A tyrosine on a loop, beside helices rich in leucine and methionine, is the landmark of this site on a type 11 methyltransferase. The binder set against it was a helical miniprotein of 63 residues. All structures and outcomes described here were model predictions, not experimental results.

Target sequence: MMKALLLRMFGRPQGALGRLGGHIMARTNAELGVWTSGVLELAPTDRVLEIGFGPGVIVAHMSKLVPAGRVSGIDASPVMVEQARVRNSAAIRSGRVELKQGVAASLPFDDGAFDKVLAINSMQVWPDAMAGLREIRRVMKPGARIALGFTPYSGRSKAGLSETLAAAAFTDARTVDHAAKGFCVLATKPQDG

Starting binder sequence: SEEEAREVKDAVLDAGENGSPPEQAFYNDLMVYVKEFAAERNGGSDAPPTDEDLLEYIKDVLS

A model of the two together, with the target as the first chain:
């Protein structure tokens, strides 16, 4: 009876149901991302990375919160990169935003570049989650924070996420719940010394 | 597109009435968005969304 609606919208999306599902997912991802950026407690000077930025709504939000910093982003979809660049064109011209095509397992950034990293509904689509997490850890400064957000419709449970982050050598992994929109897992790259 | 929107509306309403707990939760969250959409069109009403409001929301999304 029925998982059929959710399967038709998100699992194997087709036709009008798939389009409605995509629209809802984009809206819920943006809402969760705005909340998650608050959990990260961005400082005005932070260098921030978003993995899987989609249409660039969260990038735009964060760029306003770090006026003396910078927001970088990576997304595998060239269509999404184009849309996000249009949305963020003024911030890109001013040097506050940088958006690139790419994947989590091979980030085009230097070691220790970022103060904060955010990814919304992103890790479940990486072919190798551990390779992605190791690359993210590489580009994070010692003591930097990562937040991985998940909407309730992904079917993703909290189980094992803290352990996965610990296996990738993050510390203090914990979940933070949003009452209606899902949750995020927050973790820290250890201080080197 | 009109016929598609009505089919989608019927599937959503069925999930809200007869769906699994996750499908009912999805329906409830969708109806929050439908309520917001309807309120923007109707001057800020706090009334529960109607089946027509849902249809109009779906038509807007699919347009």

At the start, the binder's second helix ran from target Leu5 and Leu6, past Ile24 and Tyr153, to Arg27 and Glu31, with the first and third helices adding contacts around target Ala16. Each trial made swaps in the binder and was compared with the parent sequence, the best design up to that point.

The first trial, D29Q/Y33K, replaced Asp29, which hydrogen-bonded to target Tyr153, and Tyr33, which lay against target Ile24, Arg27 and Thr28 and hydrogen-bonded to Glu31. The pair was predicted to destabilize the complex severely. The binder could not be placed reliably, so the loss of the ring's broad packing was only a plausible cause.

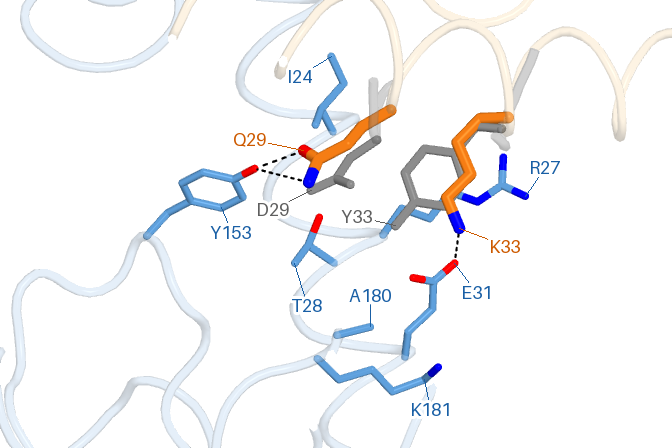
Y33K/D29Q near target Ile24, Glu31 and Tyr153, with old side chains in gray, new ones in orange and target residues in blue. The close-ups each come from a single predicted structure, whose polar contacts are dashed; only those that persist from model to model count as bonds in the text.

Y33E/L62A changed the same tyrosine along with Leu62, which touched target Ala16 and Arg19 from the third helix. A large loss of stability was again predicted, and no dependable binding geometry emerged. Both swaps removed nonpolar surface, and either could have been responsible.

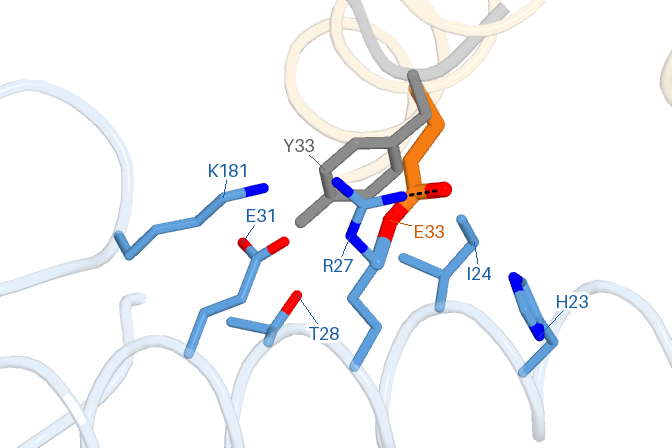
Y33E beside target Ile24, Arg27, Thr28 and Glu31.

In V8T/V32E, Val8 of the first helix had rested on target Ala16 and Leu17, while Val32 had no lasting contact. These swaps were predicted to stabilize the complex and entered the parent sequence. Thr8 met target Leu17 and Leu20, Glu32 stayed free, and binder Asp29 gained a salt bridge to target Lys181. Threonine is about the size of valine, so a small shift in seating may have helped, though neither swap was tested alone.

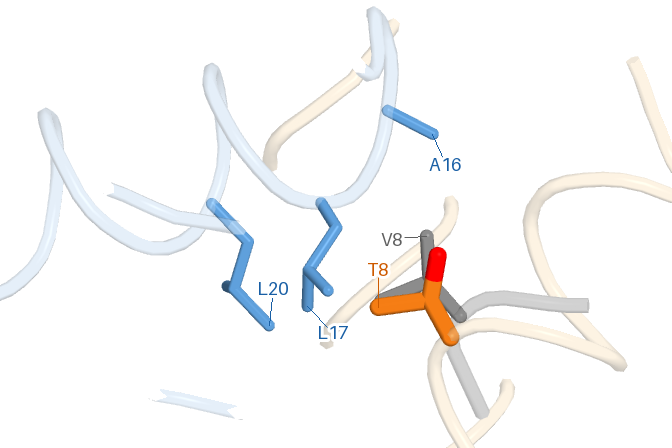
V8T with target Ala16, Leu17 and Leu20.

P22E/E23Q altered the start of the second helix, where Pro22 touched target Tyr153 and Glu23 hydrogen-bonded to the backbone of target Leu6. Predicted stability was about the same, and the parent sequence stayed. Glu22 reached target Met9 and Tyr153, while Gln23 bonded to the Met9 backbone and touched Phe10. Losses elsewhere, including first-helix contacts with target Leu5 and Ala16, may have offset these gains.

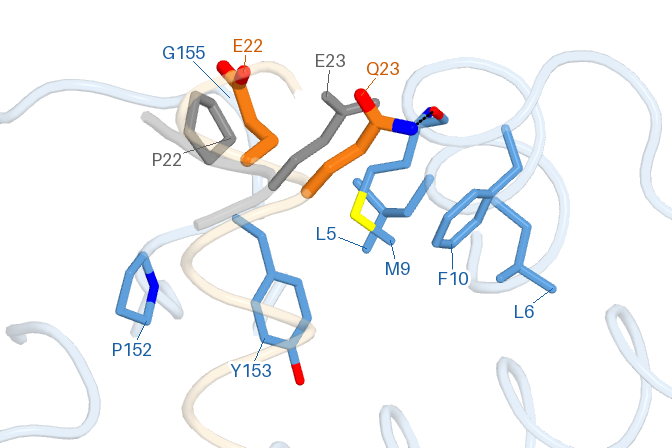
E23Q/P22E among target Leu6, Met9, Phe10 and Tyr153.

Y33Q/E36Y exchanged the tyrosine lying over target Ile24 and the glutamate that formed a salt bridge with target Arg27. The prediction was a strongly destabilized complex, with no trustworthy placement of the binder. A ring one turn farther along the helix apparently could not replace the original pair of interactions.

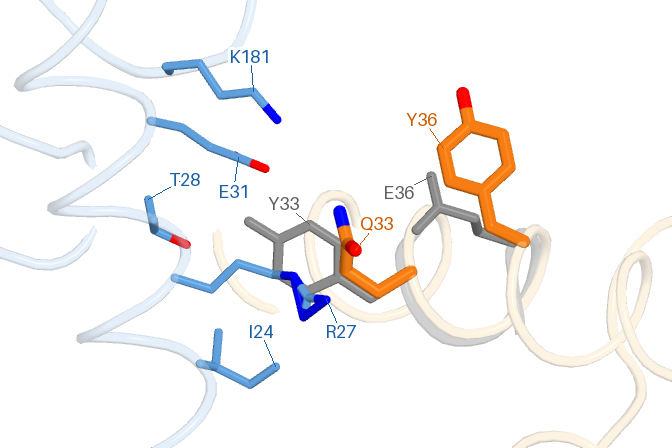
Y33Q/E36Y near target Ile24, Arg27 and Glu31.

E23D/L62I shortened the acid beside target Leu6 and moved the branch point of the side chain on target Ala16 and Arg19. Although chemically conservative, the swaps were predicted to destabilize the complex greatly. The modelled arrangement was too uncertain for contacts to explain why.

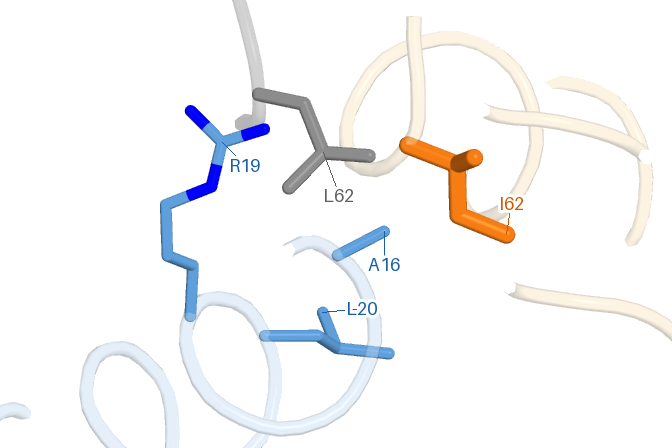
L62I, with the variant laid onto the earlier design's pose, beside target Ala16, Arg19 and Leu20.

D14L/E23R removed two acids, Asp14 against target Met2 and Glu23 against target Leu6. This left predicted stability essentially unchanged and was not kept. Leu14 found no regular partner, whereas Arg23 bonded to the backbone of target Met9, as glutamine had. Both side chains can donate hydrogen bonds, which may explain their shared preference.

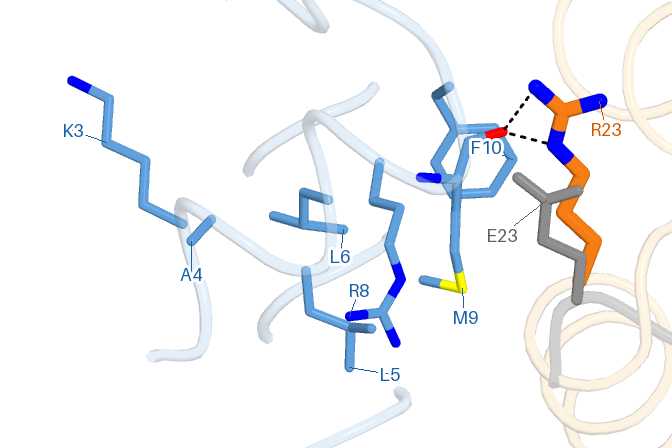
E23R with target Leu6, Arg8, Met9 and Phe10.

E23Q/L30A paired a swap at that same glutamate with the trimming of Leu30, which sat on target Leu20 and Ile24. The complex was predicted to be stabilized, and the variant became the parent sequence. Gln23 bonded to the backbone of target Met9 and lay against Met9 and Phe10, while Ala30 still touched Ile24. Binder Ala11 and Ala15 gained contacts with target Leu17 and Phe10, respectively. Since E23Q had brought no net gain alongside P22E, the smaller residue at position 30 may have helped the helices settle.

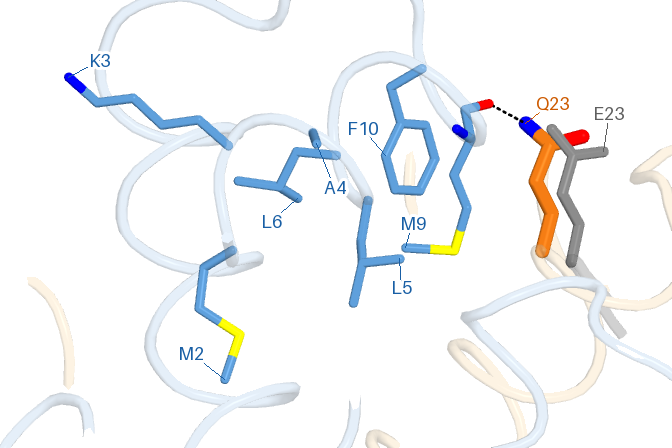
E23Q beside target Leu5, Leu6, Met9 and Phe10.

P22N/Y33M replaced Pro22, now on target Met9, and Tyr33, now hydrogen-bonded to target Thr28 and Lys181. The model predicted destabilization. Asn22 kept the Met9 contact, and Met33 covered target Ile24, Arg27 and Thr28 but made none of the tyrosine's hydrogen bonds. Nonpolar bulk thus seemed to do only part of the job at position 33.

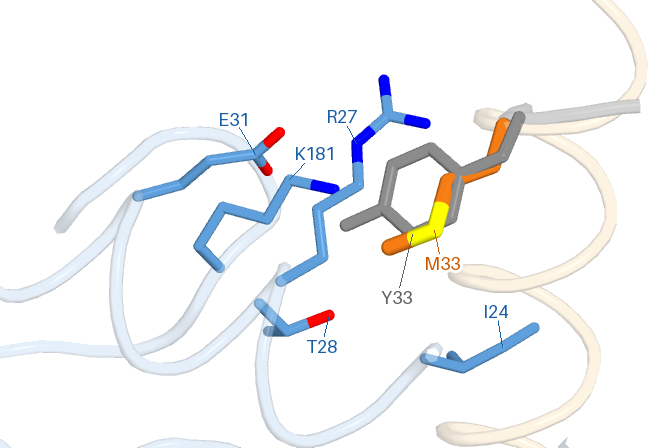
Y33M against target Ile24, Arg27, Thr28 and Lys181.

P22E/D29I changed that proline together with Asp29, which had hydrogen bonds to target Thr28 and Tyr153 and a salt bridge to Lys181. This combination was predicted to stabilize the complex and was carried forward. Glu22 spanned target Met9, Tyr153 and Gly155, and Ile29 nestled against target Thr28, Pro152 and Tyr153. Binder Tyr33 traded its hydrogen bond with target Lys181 for one with Glu31. Burying a charge costs favorable contact with water, so isoleucine may have suited these rings and the threonine methyl better than aspartate, although Glu22 could share the credit.

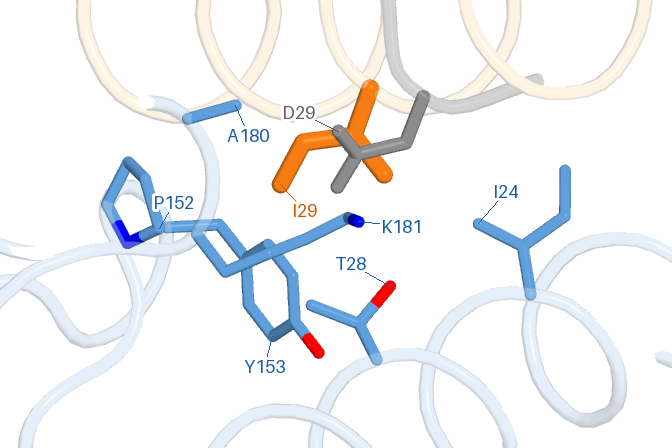
D29I among target Thr28, Pro152, Tyr153 and Lys181.

E22Q/L62Y neutralized the glutamate between target Met9 and Tyr153 and enlarged the leucine on target Ala16 and Arg19. Together they were predicted to destabilize the complex. Gln22 bonded to the backbone of target Tyr153 but left Met9, while Tyr62 bonded to the backbone of target Ala16 and reached Leu20. Binder Phe26 also lost target Met25, so weaker central packing perhaps outweighed the new hydrogen bonds.

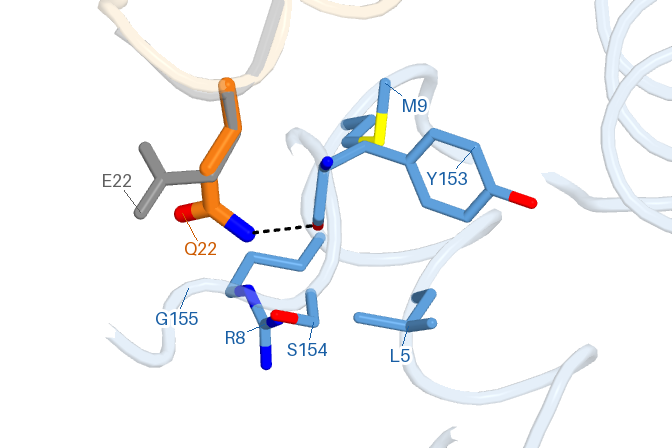
E22Q near target Met9, Tyr153 and Gly155.

Q23E/Y33E put acids in place of Gln23, bonded to the backbone of target Met9, and Tyr33, bonded to target Thr28 and Glu31. Predicted stability fell sharply. Glu23 touched only target Leu5, and Glu33 formed a salt bridge with target Arg27 but sat near the like charge of Glu31. Lost packing and hydrogen bonds at both positions probably added to that repulsion.

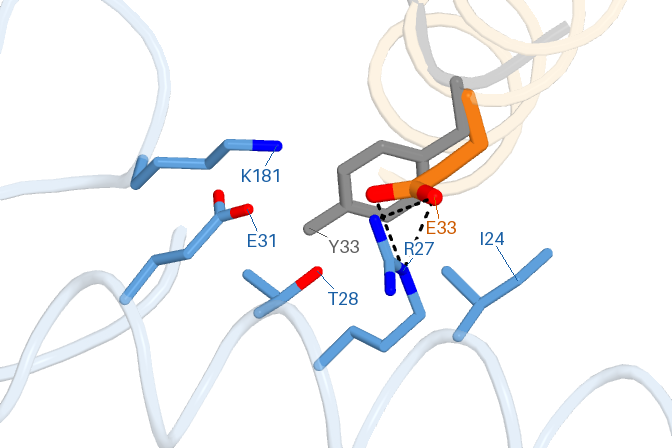
Y33E with target Arg27, Thr28 and Glu31.

F26Y/L62V added a hydroxyl to Phe26, which lay among target Met9, Phe10, Gly21, Ile24 and Met25, and shortened Leu62 beside target Ala16 and Arg19. The complex was destabilized in the prediction. Tyr26 lost target Met25, while Val62 kept its neighbors and added target Leu20. A hydroxyl may fit poorly in so nonpolar a pocket, but its effect was not isolated.

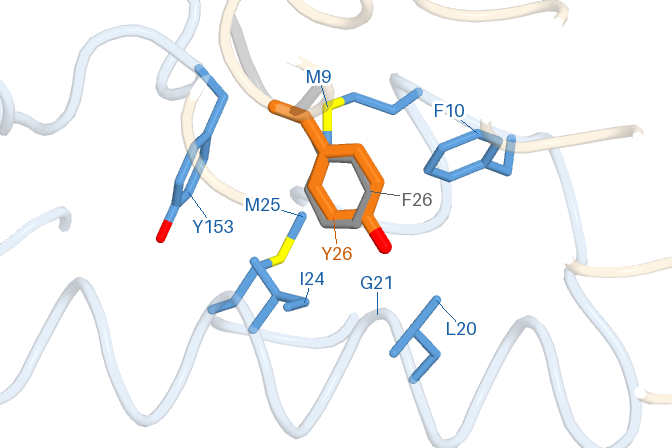
F26Y among target Met9, Phe10, Gly21, Ile24 and Met25.

Y33E/V61H involved the tyrosine spanning target Ile24 to Glu31 and the valine on target Leu20 and His23. It was predicted to destabilize the complex heavily. His61 retained only target His23. Glu33 again paired with target Arg27 close to Glu31, while binder Glu36 lost its own bridge to that arginine, suggesting that one salt bridge had merely displaced another.

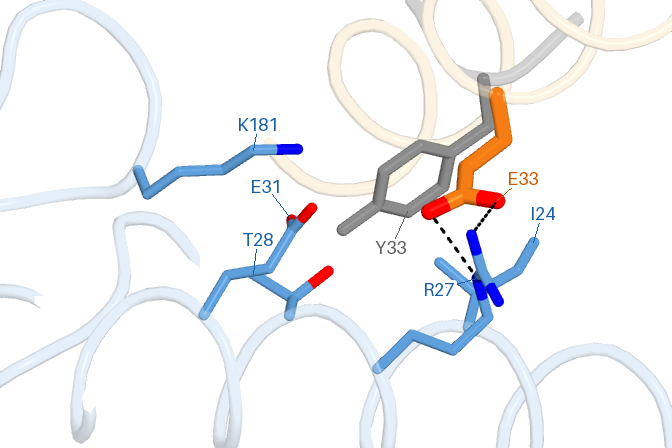
Y33E near target Ile24, Arg27 and Glu31.

Y33E/D60E combined the same tyrosine swap with a change at Asp60, which made no persistent contact. The predicted effect was destabilizing, though less so than in the previous trial. Glu60 stayed off the target, making this the clearest look at position 33. Glu33 bridged to target Arg27 and Lys181, yet this apparently could not pay for the missing ring and the nearness of target Glu31.

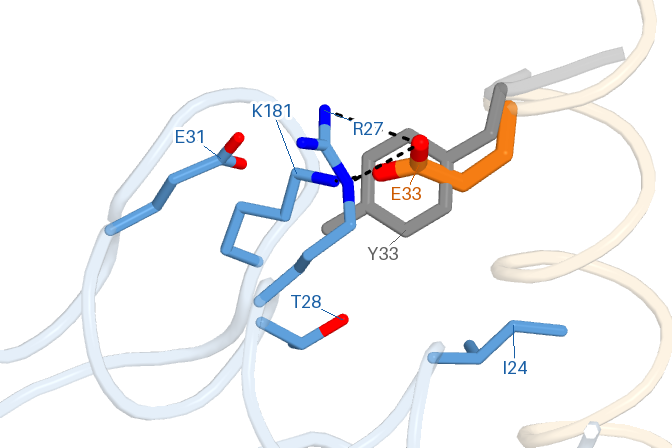
Y33E beside target Arg27, Glu31 and Lys181.

F26L/E36D reduced both the phenylalanine in the pocket around target Phe10 and Ile24 and the glutamate paired with target Arg27. Computed stability hardly moved, and the parent sequence was retained. Leu26 kept most of the pocket contacts, losing target Gly21 and gaining Tyr153, while Asp36 no longer engaged the target. The pocket therefore seemed to accept a nonaromatic hydrophobic residue, and the salt bridge looked dispensable.

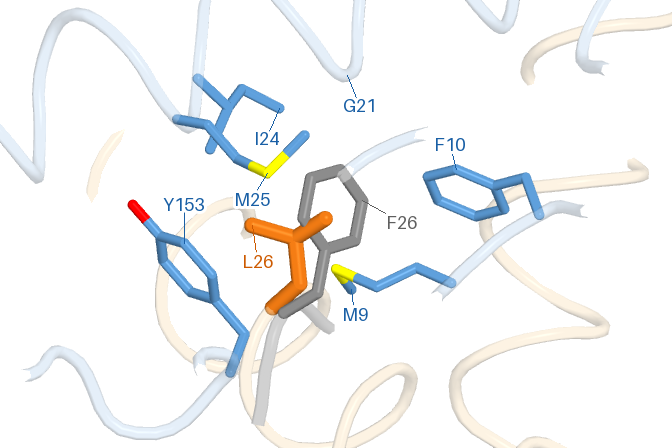
F26L with target Met9, Phe10, Ile24, Met25 and Tyr153.

E4D/Y33S shortened Glu4, which only grazed target Ala16, and replaced the tyrosine bonded to target Thr28 and Glu31. A large destabilization was predicted. Asp4 remained just as peripheral, whereas Ser33 merely brushed target Arg27. Serine kept a hydroxyl but presumably lacked the ring's reach and surface.

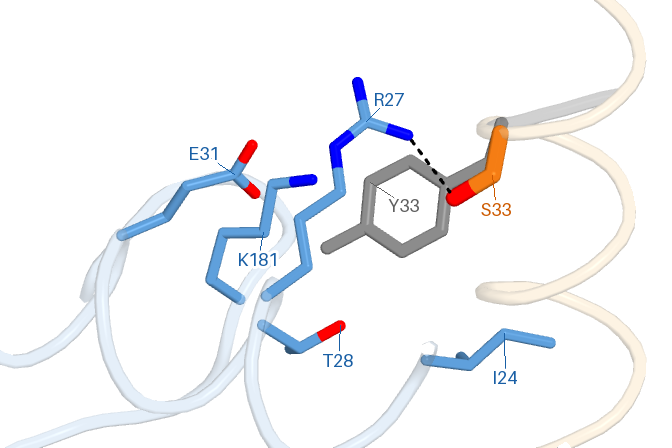
Y33S near target Ile24, Arg27, Thr28 and Glu31.

V12M/E22F enlarged Val12, in light contact with target Leu17 and Leu20, and Glu22, which lay on target Met9, Tyr153 and Gly155. These swaps were predicted to destabilize the complex. Met12 reached target Phe10 and Leu20, and Phe22 spread over target Leu5, Arg8, Met9 and Tyr153. Binder Ala25 lost target Tyr153, but the contacts otherwise offered little explanation.

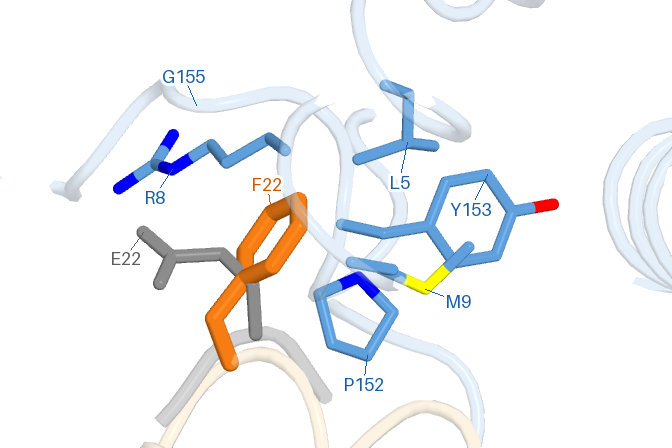
E22F among target Leu5, Arg8, Met9 and Tyr153.

The best design of the series carried V8T/P22E/E23Q/D29I/L30A/V32E. Its interface was modelled with confidence, and it was predicted to form a far more stable complex than the starting binder.

Final binder sequence: SEEEARETKDAVLDAGENGSPEQQAFYNIAMEYVKEFAAERNGGSDAPPTDEDLLEYIKDVLS

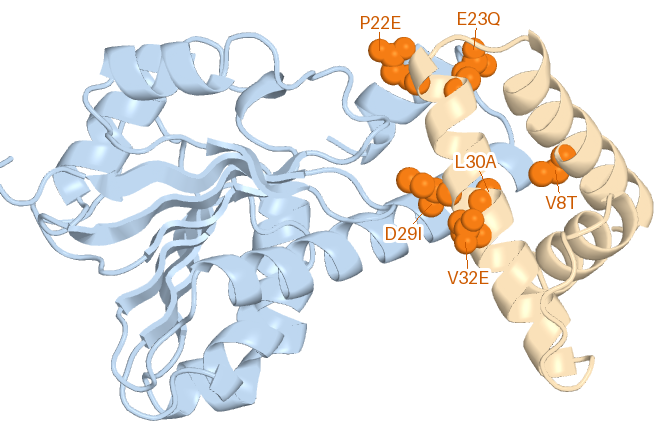
The whole final complex, with the target in pale blue, the binder in pale orange and side chains that differ from the start as orange spheres.

For this target, the predictions favored an interface carried by the binder's second helix. Tyrosine at position 33 was the clearest preference, combining packing on target Ile24 and Arg27 with hydrogen bonds to Thr28 and Glu31. Position 26 suited phenylalanine or leucine in the target's nonpolar pocket. The best combination also had isoleucine at 29 against target Pro152 and Tyr153, a small residue at 30, glutamate at 22 and a hydrogen-bond donor at 23 for the backbone of target Met9. From the flanking helices, binder Thr8, Val61 and Leu62 covered the stretch from target Ala16 to His23.

The predictions disfavored every variant that replaced binder Tyr33 or Leu62, as well as those with a hydroxyl at 26 or bulky nonpolar residues at 12 and 22. Because the swaps came in pairs, these preferences were firmest where several trials agreed, as they did at position 33.